Side-chain swaps in a nanobody designed against L-rhamnose mutarotase

The starting design is a 117-residue nanobody modelled against a largely helical patch of L-rhamnose mutarotase from an unclassified member of the Flavobacteriaceae. It meets the target with all three complementarity-determining regions (CDRs) and part of its framework. All structures and binding effects described here are computed, and only experiments could confirm them.

Target sequence: MNEVAFKMYLKPNSIEEYKKRHDKIWPELKALLKESQIASYNIYYDPETNCLFAFQFTKGKGSQSLGENTIVKKWWRYMSDLMETNPDSSPREGNLTKVFSL

Starting nanobody: QVQLQESGGGLVQPGGSLRLSCAASGSISSIITVGWYRQAPGKQRELVAAILDGDIKVYADSVKGRFTISRDNAKNTVYLQMNSLKPEDTAVYYCTAMGDDEFPTYWGQGTQVTVSS

Predicted starting complex, target first:
């Protein structure tokens, strides 16, 4: 299993709607994530920085490698009004460095 | 404009098998994702199976190992093979299709599947 960690950047006042949309995640997207060797996927919100922190354990390259799939492109575009994005509507990502492992 | 026509529904006993077909016609060259949803009376519509980009097949947990989705691109037809049917599989089954961001999602009219003694 590989550990994947990254951060993402919300626009102001977007966390409530972000959570609502993920509570109603599209069934095809949920199924794709389950079929893509992602064993766990958790996203945490930090209100002090307005950032999201994503953590995955995966046998593959993680969720952000799925950008060629139409349902992922549609999801990114759907979520782009809440987040800072790249030109292709994918979320802007910040790197996280692992500094300890037990 | 894409038209979807389901067939193959009916009454079947528990443990039986049924094969649903969905023929697509119209502007079908832009279809990328095809799938099946179902809705039981009084329940929310749920994904059953889909074929995504790159021939990635996905299934609801409740049907995994029993149902198989496939397609024949030469016939523009999507199939759902349903084996080991249970009463809880009773629902209207809908074929779906969608393309890229500019291609709206299409739905068939639905076909009834009833699993009953």
């Amino acid at each position: 299993m590989n550990e994947v960690a990254f951060k993402m950047y919300l626009k102001p006042n977007s966390i409530e709607e972000y959570k609502k949309r993920h509570d109603k995640i599209w069934p095809e997207l949920k199924a794709l994530l389950k079929e893509s060797q992602i064993a766990s996927y958790n996203i945490y919100y930090d209100p002090e920085t307005n950032c999201l922190f994503a953590f995955q354990f995966t046998k593959g390259k993680g969720s952000q490698s799925l950008g060629e799939n139409t349902i992922v492109k549609k999801w990114w575009r759907y979520m782009s009004d809440l987040m800072e994005t790249n030109p292709d509507s994918s979320p802007r990502e910040g790197n996280l460095t692992k500094v300890f492992s037990l | 404009q894409v038209q979807l026509q389901e067939s193959g529904g009916g009454l079947v006993q528990p443990g039986g098998s049924l094969r649903l077909s969905c023929a697509a016609s119209g502007s079908i060259s832009s279809i990328i994702t095809v799938g099946w949803y179902r809705q039981a009376p009084g329940k929310q519509r749920e994904l059953v199976a889909a074929i995504l980009d790159g021939d990635i097949k996905v299934y609801a947990d409740s049907v995994k190992g029993r149902f198989t989705i496939s397609r024949d691109n030469a016939k523009n037809t999507v199939y759902l093979q349903m084996n080991s049917l249970k009463p809880e599989d009773t629902a209207v089954y809908y074929c779906t299709a969608m393309g890229d961001d500019e291609f709206p999602t299409y739905w068939g009219q639905g076909t009834q599947v009833t699993v009953s003694s």

Residues are numbered sequentially along each chain, without an antibody numbering scheme. On one side of the site, the binder's framework residues Tyr37 and Leu47 lie against target Glu28, while binder Lys64 forms a salt bridge with target Glu35. On the other, CDR1 and CDR3 meet the target helix that includes Thr70, Lys74 and Arg77. CDR2 reaches both sides. Each variant is compared with the reference, the best design so far, which is initially the starting design.

The first swap, Asp100Phe, replaces a CDR3 aspartate that makes a backbone hydrogen bond with target Lys74. Predicted binding is about the same, and the swap is not kept. The ring lies against target Thr70, Lys73, Lys74 and Arg77, but the hydrogen bond is gone, so gain and loss may cancel.

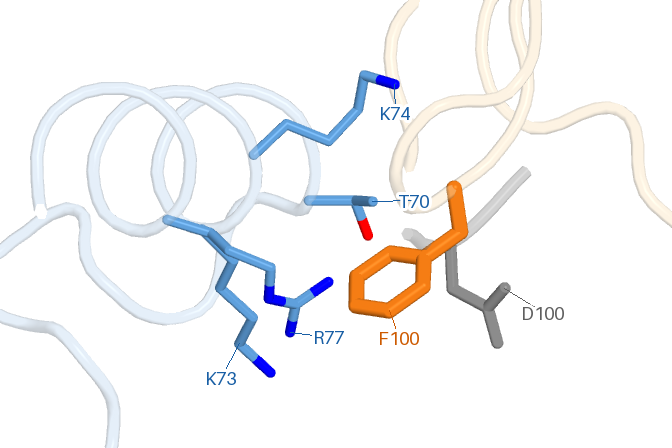
Asp100Phe, with the old side chain in gray, the new one in orange, and target Thr70, Lys73, Lys74 and Arg77 in blue. Throughout, dashed lines are the polar contacts of just the one model drawn; the discussion ignores those that don't recur across predictions.

Asp101Glu lengthens the next CDR3 residue, which rests against target Arg77. This is predicted to leave binding essentially unchanged. Glutamate keeps the contact and adds a salt bridge with Arg77, but such pairs often yield little, because both charges must give up some of their interaction with water.

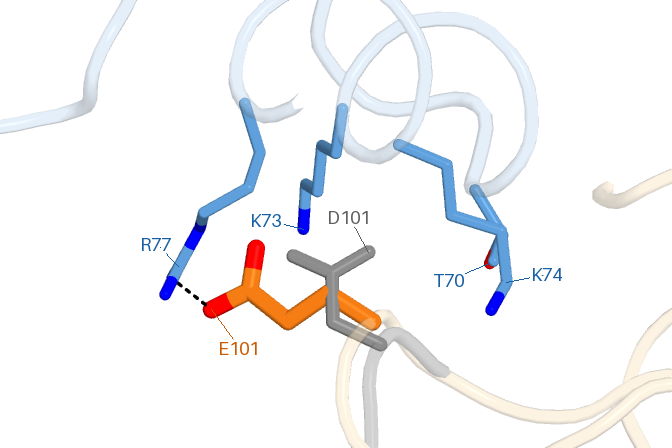
Asp101Glu beside target Thr70, Lys73, Lys74 and Arg77.

Asp101Gln removes the charge from the same neighbor of target Arg77. Again no appreciable change in binding is predicted, and the starting design remains the reference. Glutamine leaves Arg77 and only grazes target Lys74, which suggests that little depends on the contact between position 101 and the arginine.

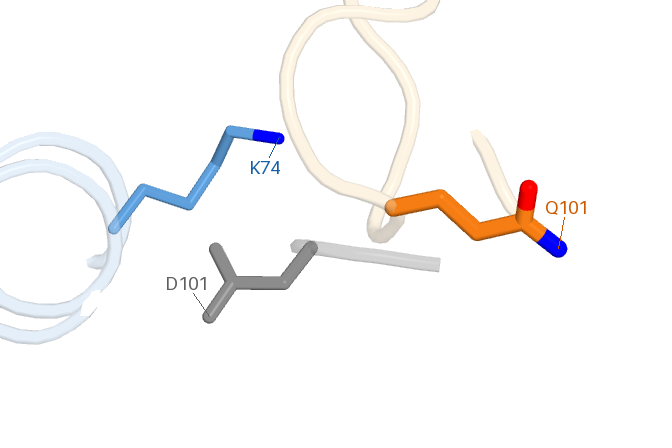
Asp101Gln near target Lys74, with the old binder laid onto the new pose.

In CDR2, Leu52Met replaces a leucine that touches target Leu32. The swap is predicted to strengthen binding, and this variant becomes the reference. Methionine contacts target Glu28 as well as Leu32, perhaps because its unbranched, flexible chain fits the helix surface more easily. Elsewhere, binder Asp100 loses its backbone hydrogen bond with target Lys74.

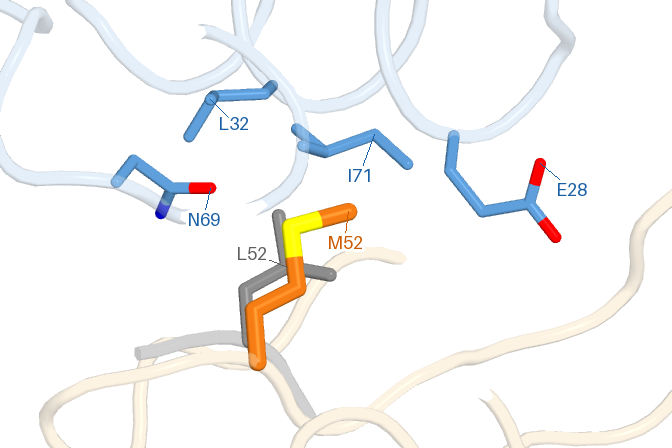
Leu52Met among target Glu28, Leu32, Asn69 and Ile71.

Met98Lys/Asp101Trp alters two CDR3 residues: Met98 lies against target Ile71, and Asp101 now only brushes target Lys74 and Arg77. The pair is predicted to weaken binding greatly and is discarded. The variant cannot be placed reliably on the target, so its contacts are unknown. Lysine would bring a positive charge to a nonpolar contact on an already basic helix, and tryptophan may be too bulky, but their effects cannot be separated.

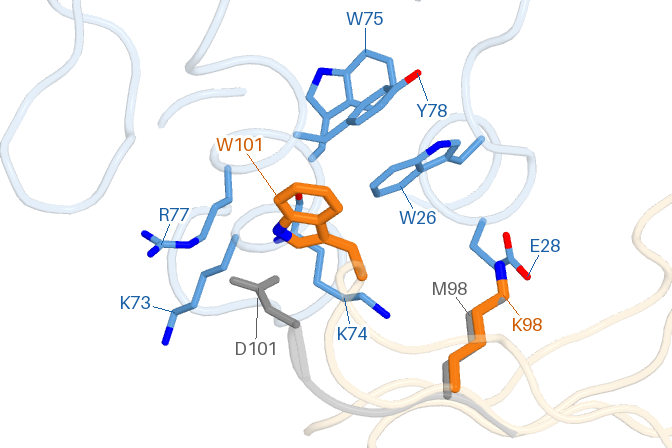
Met98Lys/Asp101Trp laid onto the earlier design's pose, with target Trp26, Glu28, Lys73, Lys74, Trp75, Arg77 and Tyr78.

Met52Leu/Gly99Glu restores leucine where methionine touches target Glu28 and Leu32, and replaces a CDR3 glycine that has a backbone hydrogen bond with target Lys74. Together the swaps are predicted to weaken binding, so neither is kept. Leucine touches both of methionine's partners here, and Glu99 preserves the hydrogen bond. The contacts therefore do not explain the loss or show which swap causes it.

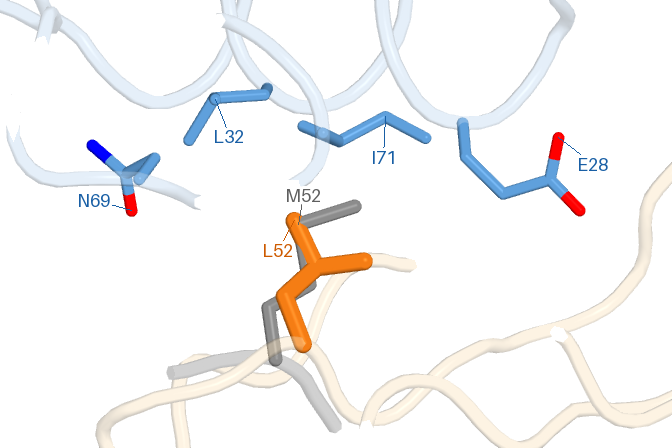
The Met52Leu swap with target Glu28, Leu32, Asn69 and Ile71.

Val58Lys changes a CDR2 valine that sits against target Ala31 and Glu35. A large weakening of binding is predicted, and valine stays. No dependable bound arrangement emerges. Although lysine might in principle pair with Glu35, a long charged chain probably fits poorly where a compact nonpolar one lies against the helix.

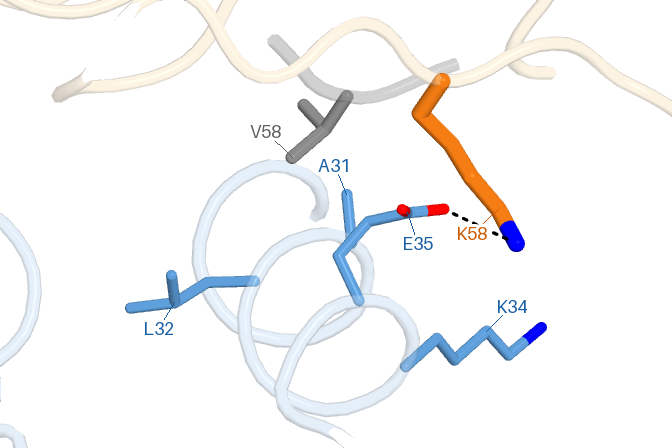
Val58Lys facing target Ala31, Leu32, Lys34 and Glu35.

Asp53Pro replaces a CDR2 aspartate that touches target Asn69 and Thr70 and forms hydrogen bonds with the side chain and backbone of Thr70. This swap is predicted to weaken binding sharply and is dropped. The variant's position on the target is uncertain. Proline cannot reproduce the aspartate's side-chain hydrogen bonds and also constrains the backbone, and either effect could unseat the loop.

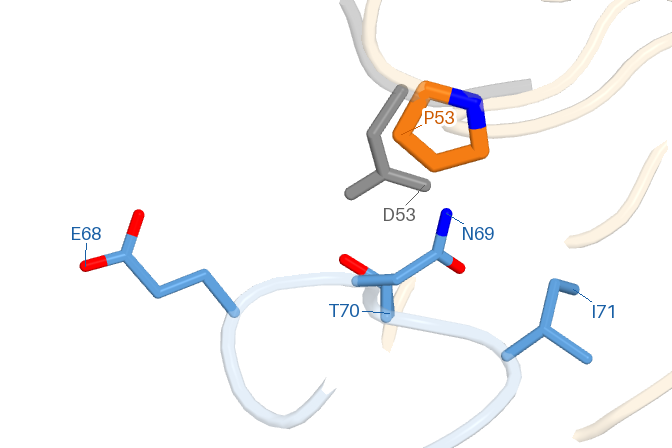
Asp53Pro next to target Glu68, Asn69, Thr70 and Ile71.

Asp100Phe is now made in the reference carrying Met52, where Asp100 has only a glancing contact with target Lys74. Here it is predicted to strengthen binding, and it joins the reference. Phe100 lies against target Lys73, Lys74 and Arg77 and makes a backbone hydrogen bond with Lys74, while binder Phe103 gains contact with target Tyr78. Lysine and arginine have long hydrocarbon stems and charged tips, both of which can interact with an aromatic ring. The same swap may have been neutral earlier because it then cost a hydrogen bond, whereas now it adds one.

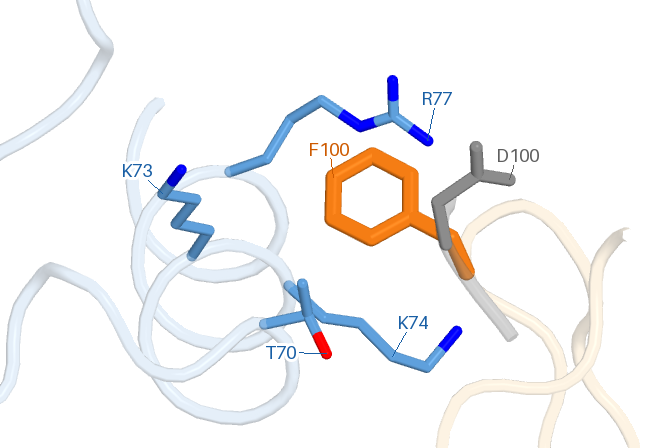
Asp100Phe alongside target Thr70, Lys73, Lys74 and Arg77.

Gly54Asn adds a side chain at a CDR2 position that has no lasting contact with the target. Predicted binding hardly moves, and the reference stands. Binder Phe100 picks up a contact with target Thr70, but the asparagine finds no steady partner, which probably explains its lack of effect.

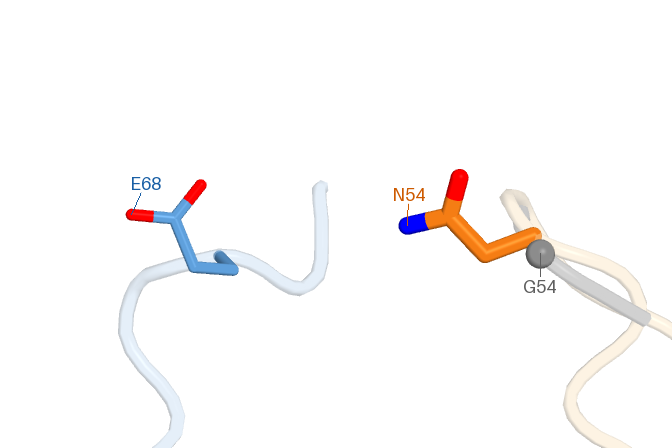
Gly54Asn shown with target Glu68.

Tyr59Phe removes the hydroxyl from a CDR2 tyrosine that just reaches target Glu35. The variant is predicted to bind about as well as the reference and is not adopted. Phenylalanine makes the same marginal contact, so the hydroxyl appears to contribute little.

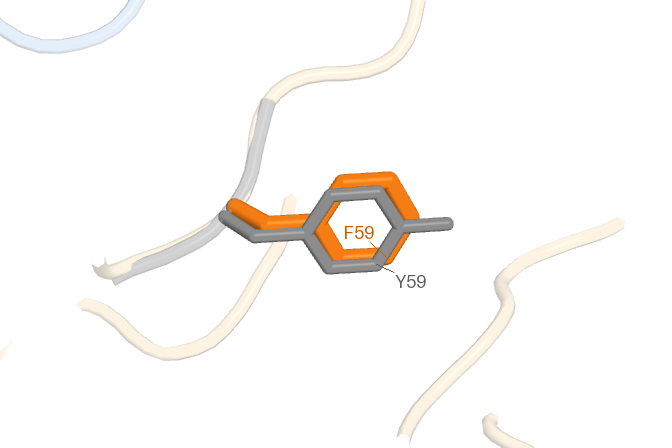
Tyr59Phe, with no target residue close enough to be drawn.

Ile56Glu puts an acid in place of a CDR2 isoleucine that lightly touches target Leu32 and Asn69. It is predicted to weaken binding, and isoleucine is retained. Glutamate settles against Leu32. Binder Met52 gains contact with target Ile71, and target Thr70 gains contact with binder Phe100 but loses its close fit with binder Asp53. The cost may come from holding a charge against leucine or from disturbing Asp53.

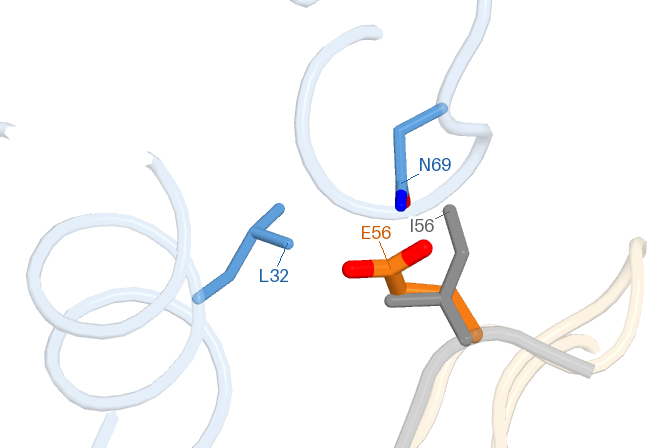
Ile56Glu beside target Leu32 and Asn69.

Gly99Tyr places a large ring at the CDR3 position where glycine makes a backbone hydrogen bond with target Lys74. Binding is predicted to stay about level, so the reference is unchanged. The hydrogen bond persists, and the ring adds no contact of its own. Shifts elsewhere may offset one another: target Ile71 trades binder Ile32 for Met52, and binder Met98 reaches target Glu28.

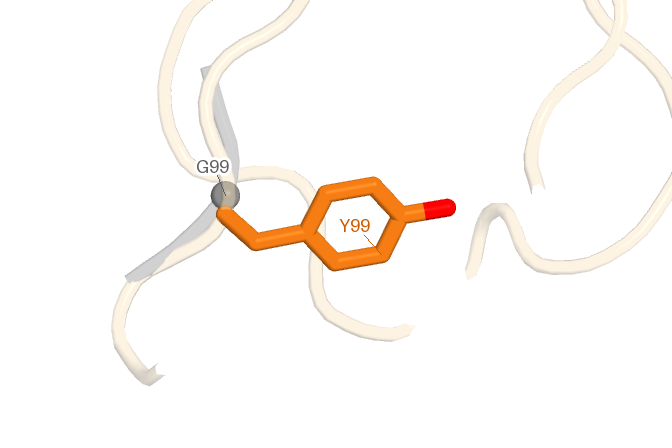
Gly99Tyr, with no target residue within drawing range.

Phe100Glu exchanges the ring lying across target Lys73, Lys74 and Arg77 for a negative charge. The swap is predicted to weaken binding and is set aside. Glutamate only skims Lys74, and the backbone hydrogen bonds to that lysine from binder positions 100 and 102 disappear. Binder Ile32 also parts from target Ile71, and binder Phe103 from target Trp26. At this position, covering the basic side chains seems to matter more than matching their charge.

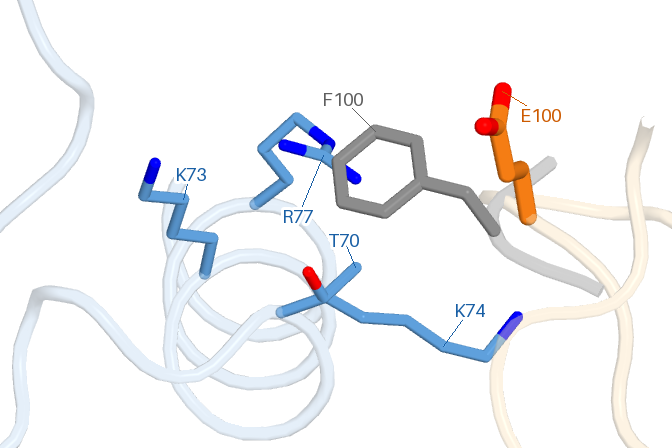
Phe100Glu with target Thr70, Lys73, Lys74 and Arg77.

Gly99Asp gives a short acidic side chain to the glycine whose backbone bonds to target Lys74. This is predicted to strengthen binding, and Asp99 is carried forward. The bond to Lys74 remains, and binder Phe100 gains a backbone hydrogen bond with target Arg77. Aspartate may favor a useful loop shape while complementing the nearby positive charge. Charge alone is a doubtful explanation, since glutamate here was part of a pair predicted to weaken binding.

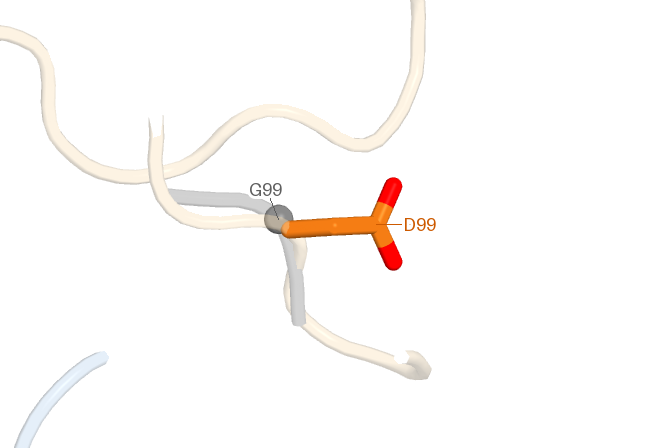
Gly99Asp, with no target residue near enough to appear.

Val34Leu/Met52Leu combines a swap at a CDR1 valine that has no steady target contact with replacement of the methionine touching target Glu28 and Leu32. The predicted effect on binding is negligible, and neither swap is kept. Leu34 likewise finds no partner, and Leu52 touches only Leu32. Binder Ile56 gains contact with target Leu32, while binder Val58 loses target Glu35. Either methionine's advantage depends on its surroundings or Leu34 compensates for its removal.

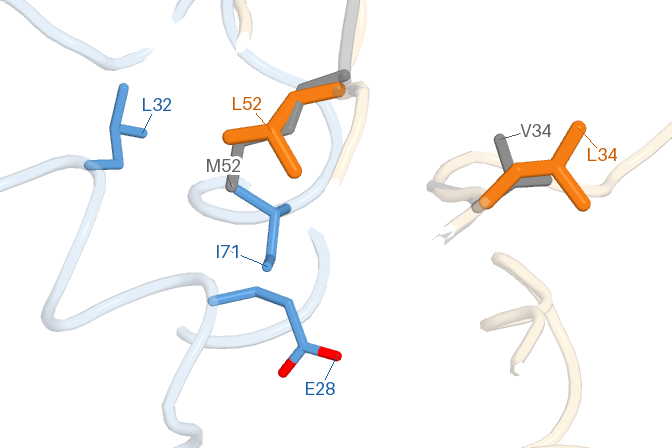
Val34Leu/Met52Leu near target Glu28, Leu32 and Ile71.

Ile32Glu replaces a CDR1 isoleucine nestled against target Thr70, Ile71 and Lys74. It is predicted to weaken binding severely and is rejected. Glutamate keeps only the Thr70 contact, although binder Met52 now reaches target Ile71 and binder Phe100 reaches target Thr70. The likely cause is the loss of a nonpolar fit, together with the cost of drawing a carboxylate out of water.

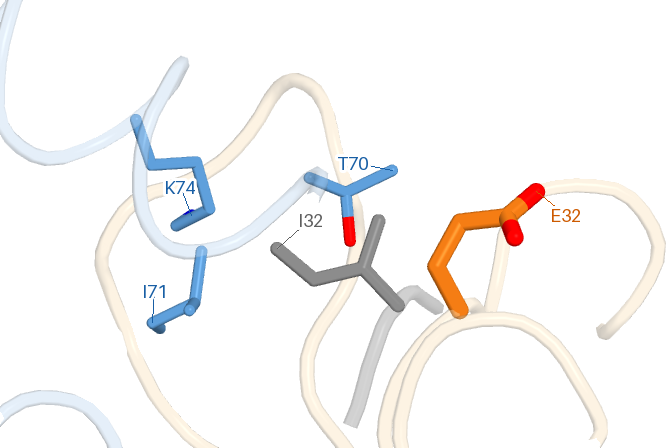
Ile32Glu against target Thr70, Ile71 and Lys74.

Thr33Val/Asp101Asn changes a CDR1 threonine in faint contact with target Glu28 and Ile71, and a CDR3 aspartate that in this reference forms a salt bridge with target Arg77. The pair is predicted to strengthen binding and enters the reference. Val33 fits closely against Glu28 and Ile71, while Asn101 only grazes Arg77. Binder Asp53 loses its hydrogen bond to the backbone of target Thr70, and binder Phe100 its backbone bond with target Lys74. Exchanging threonine's hydroxyl for a methyl plausibly suits Ile71, but neither swap is tested alone, so the gain belongs to the pair.

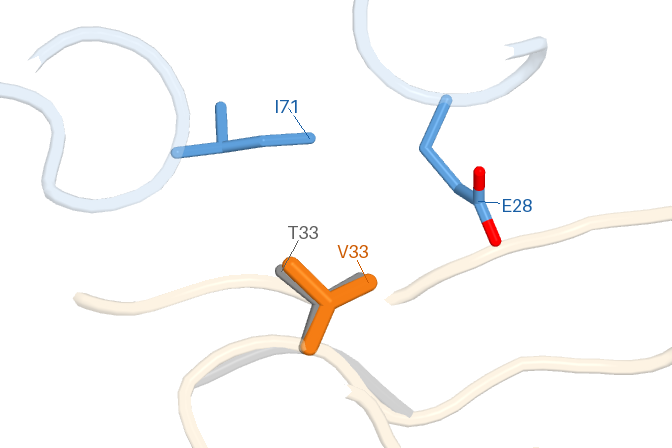
The Thr33Val swap with target Glu28 and Ile71.

The best design overall is therefore Thr33Val/Leu52Met/Gly99Asp/Asp100Phe/Asp101Asn. It is predicted to bind far more strongly than the starting design, and its interface is modelled with confidence.

Final nanobody: QVQLQESGGGLVQPGGSLRLSCAASGSISSIIVVGWYRQAPGKQRELVAAIMDGDIKVYADSVKGRFTISRDNAKNTVYLQMNSLKPEDTAVYYCTAMDFNEFPTYWGQGTQVTVSS

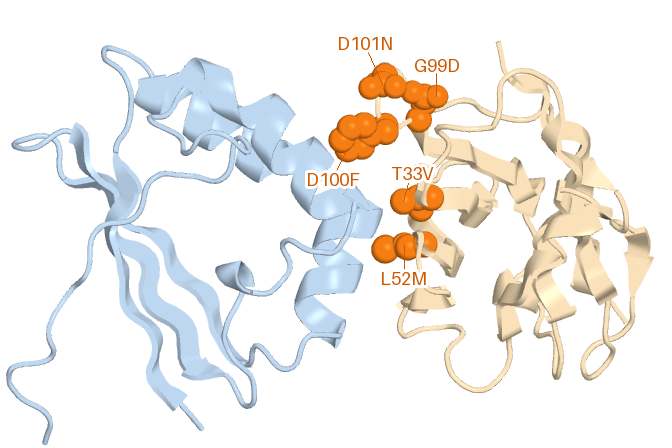
The whole final complex, with the target in pale blue, the binder in pale orange, and the side chains that differ from the start as orange spheres.

For this target, the predictions favor a largely nonpolar binding surface with a few well-placed polar groups, even though the site carries many charges. Binder Ile32, Val33 and Met98 gather around target Ile71. Binder Leu47, Met52 and a compact Val58 cover the helix running from target Pro27 to Glu35. Aromatic rings suit CDR3, with Phe100 across target Lys73, Lys74 and Arg77, and Phe103 against target Trp26, Lys74 and Tyr78.

The favored polar contacts are the hydrogen bond from binder Asp53 to target Thr70 and the backbone bonds from binder Asp99, Phe100 and Glu102 to the basic helix. Binder Tyr37 and Lys64 pair with target Glu28 and Glu35, although no variant tests them, nor Leu47, Glu102 or Phe103. Binder positions 54 and 59 tolerate the swaps tried, and position 101 does not appear to need a salt bridge.

The predictions argue against glutamate at binder positions 32, 56 and 100, lysine at 58, proline at 53, and the combination of Lys98 with Trp101. They favor keeping nonpolar contacts nonpolar even when an opposite charge lies nearby on the target, and retesting a neutral swap once the rest of the interface has changed.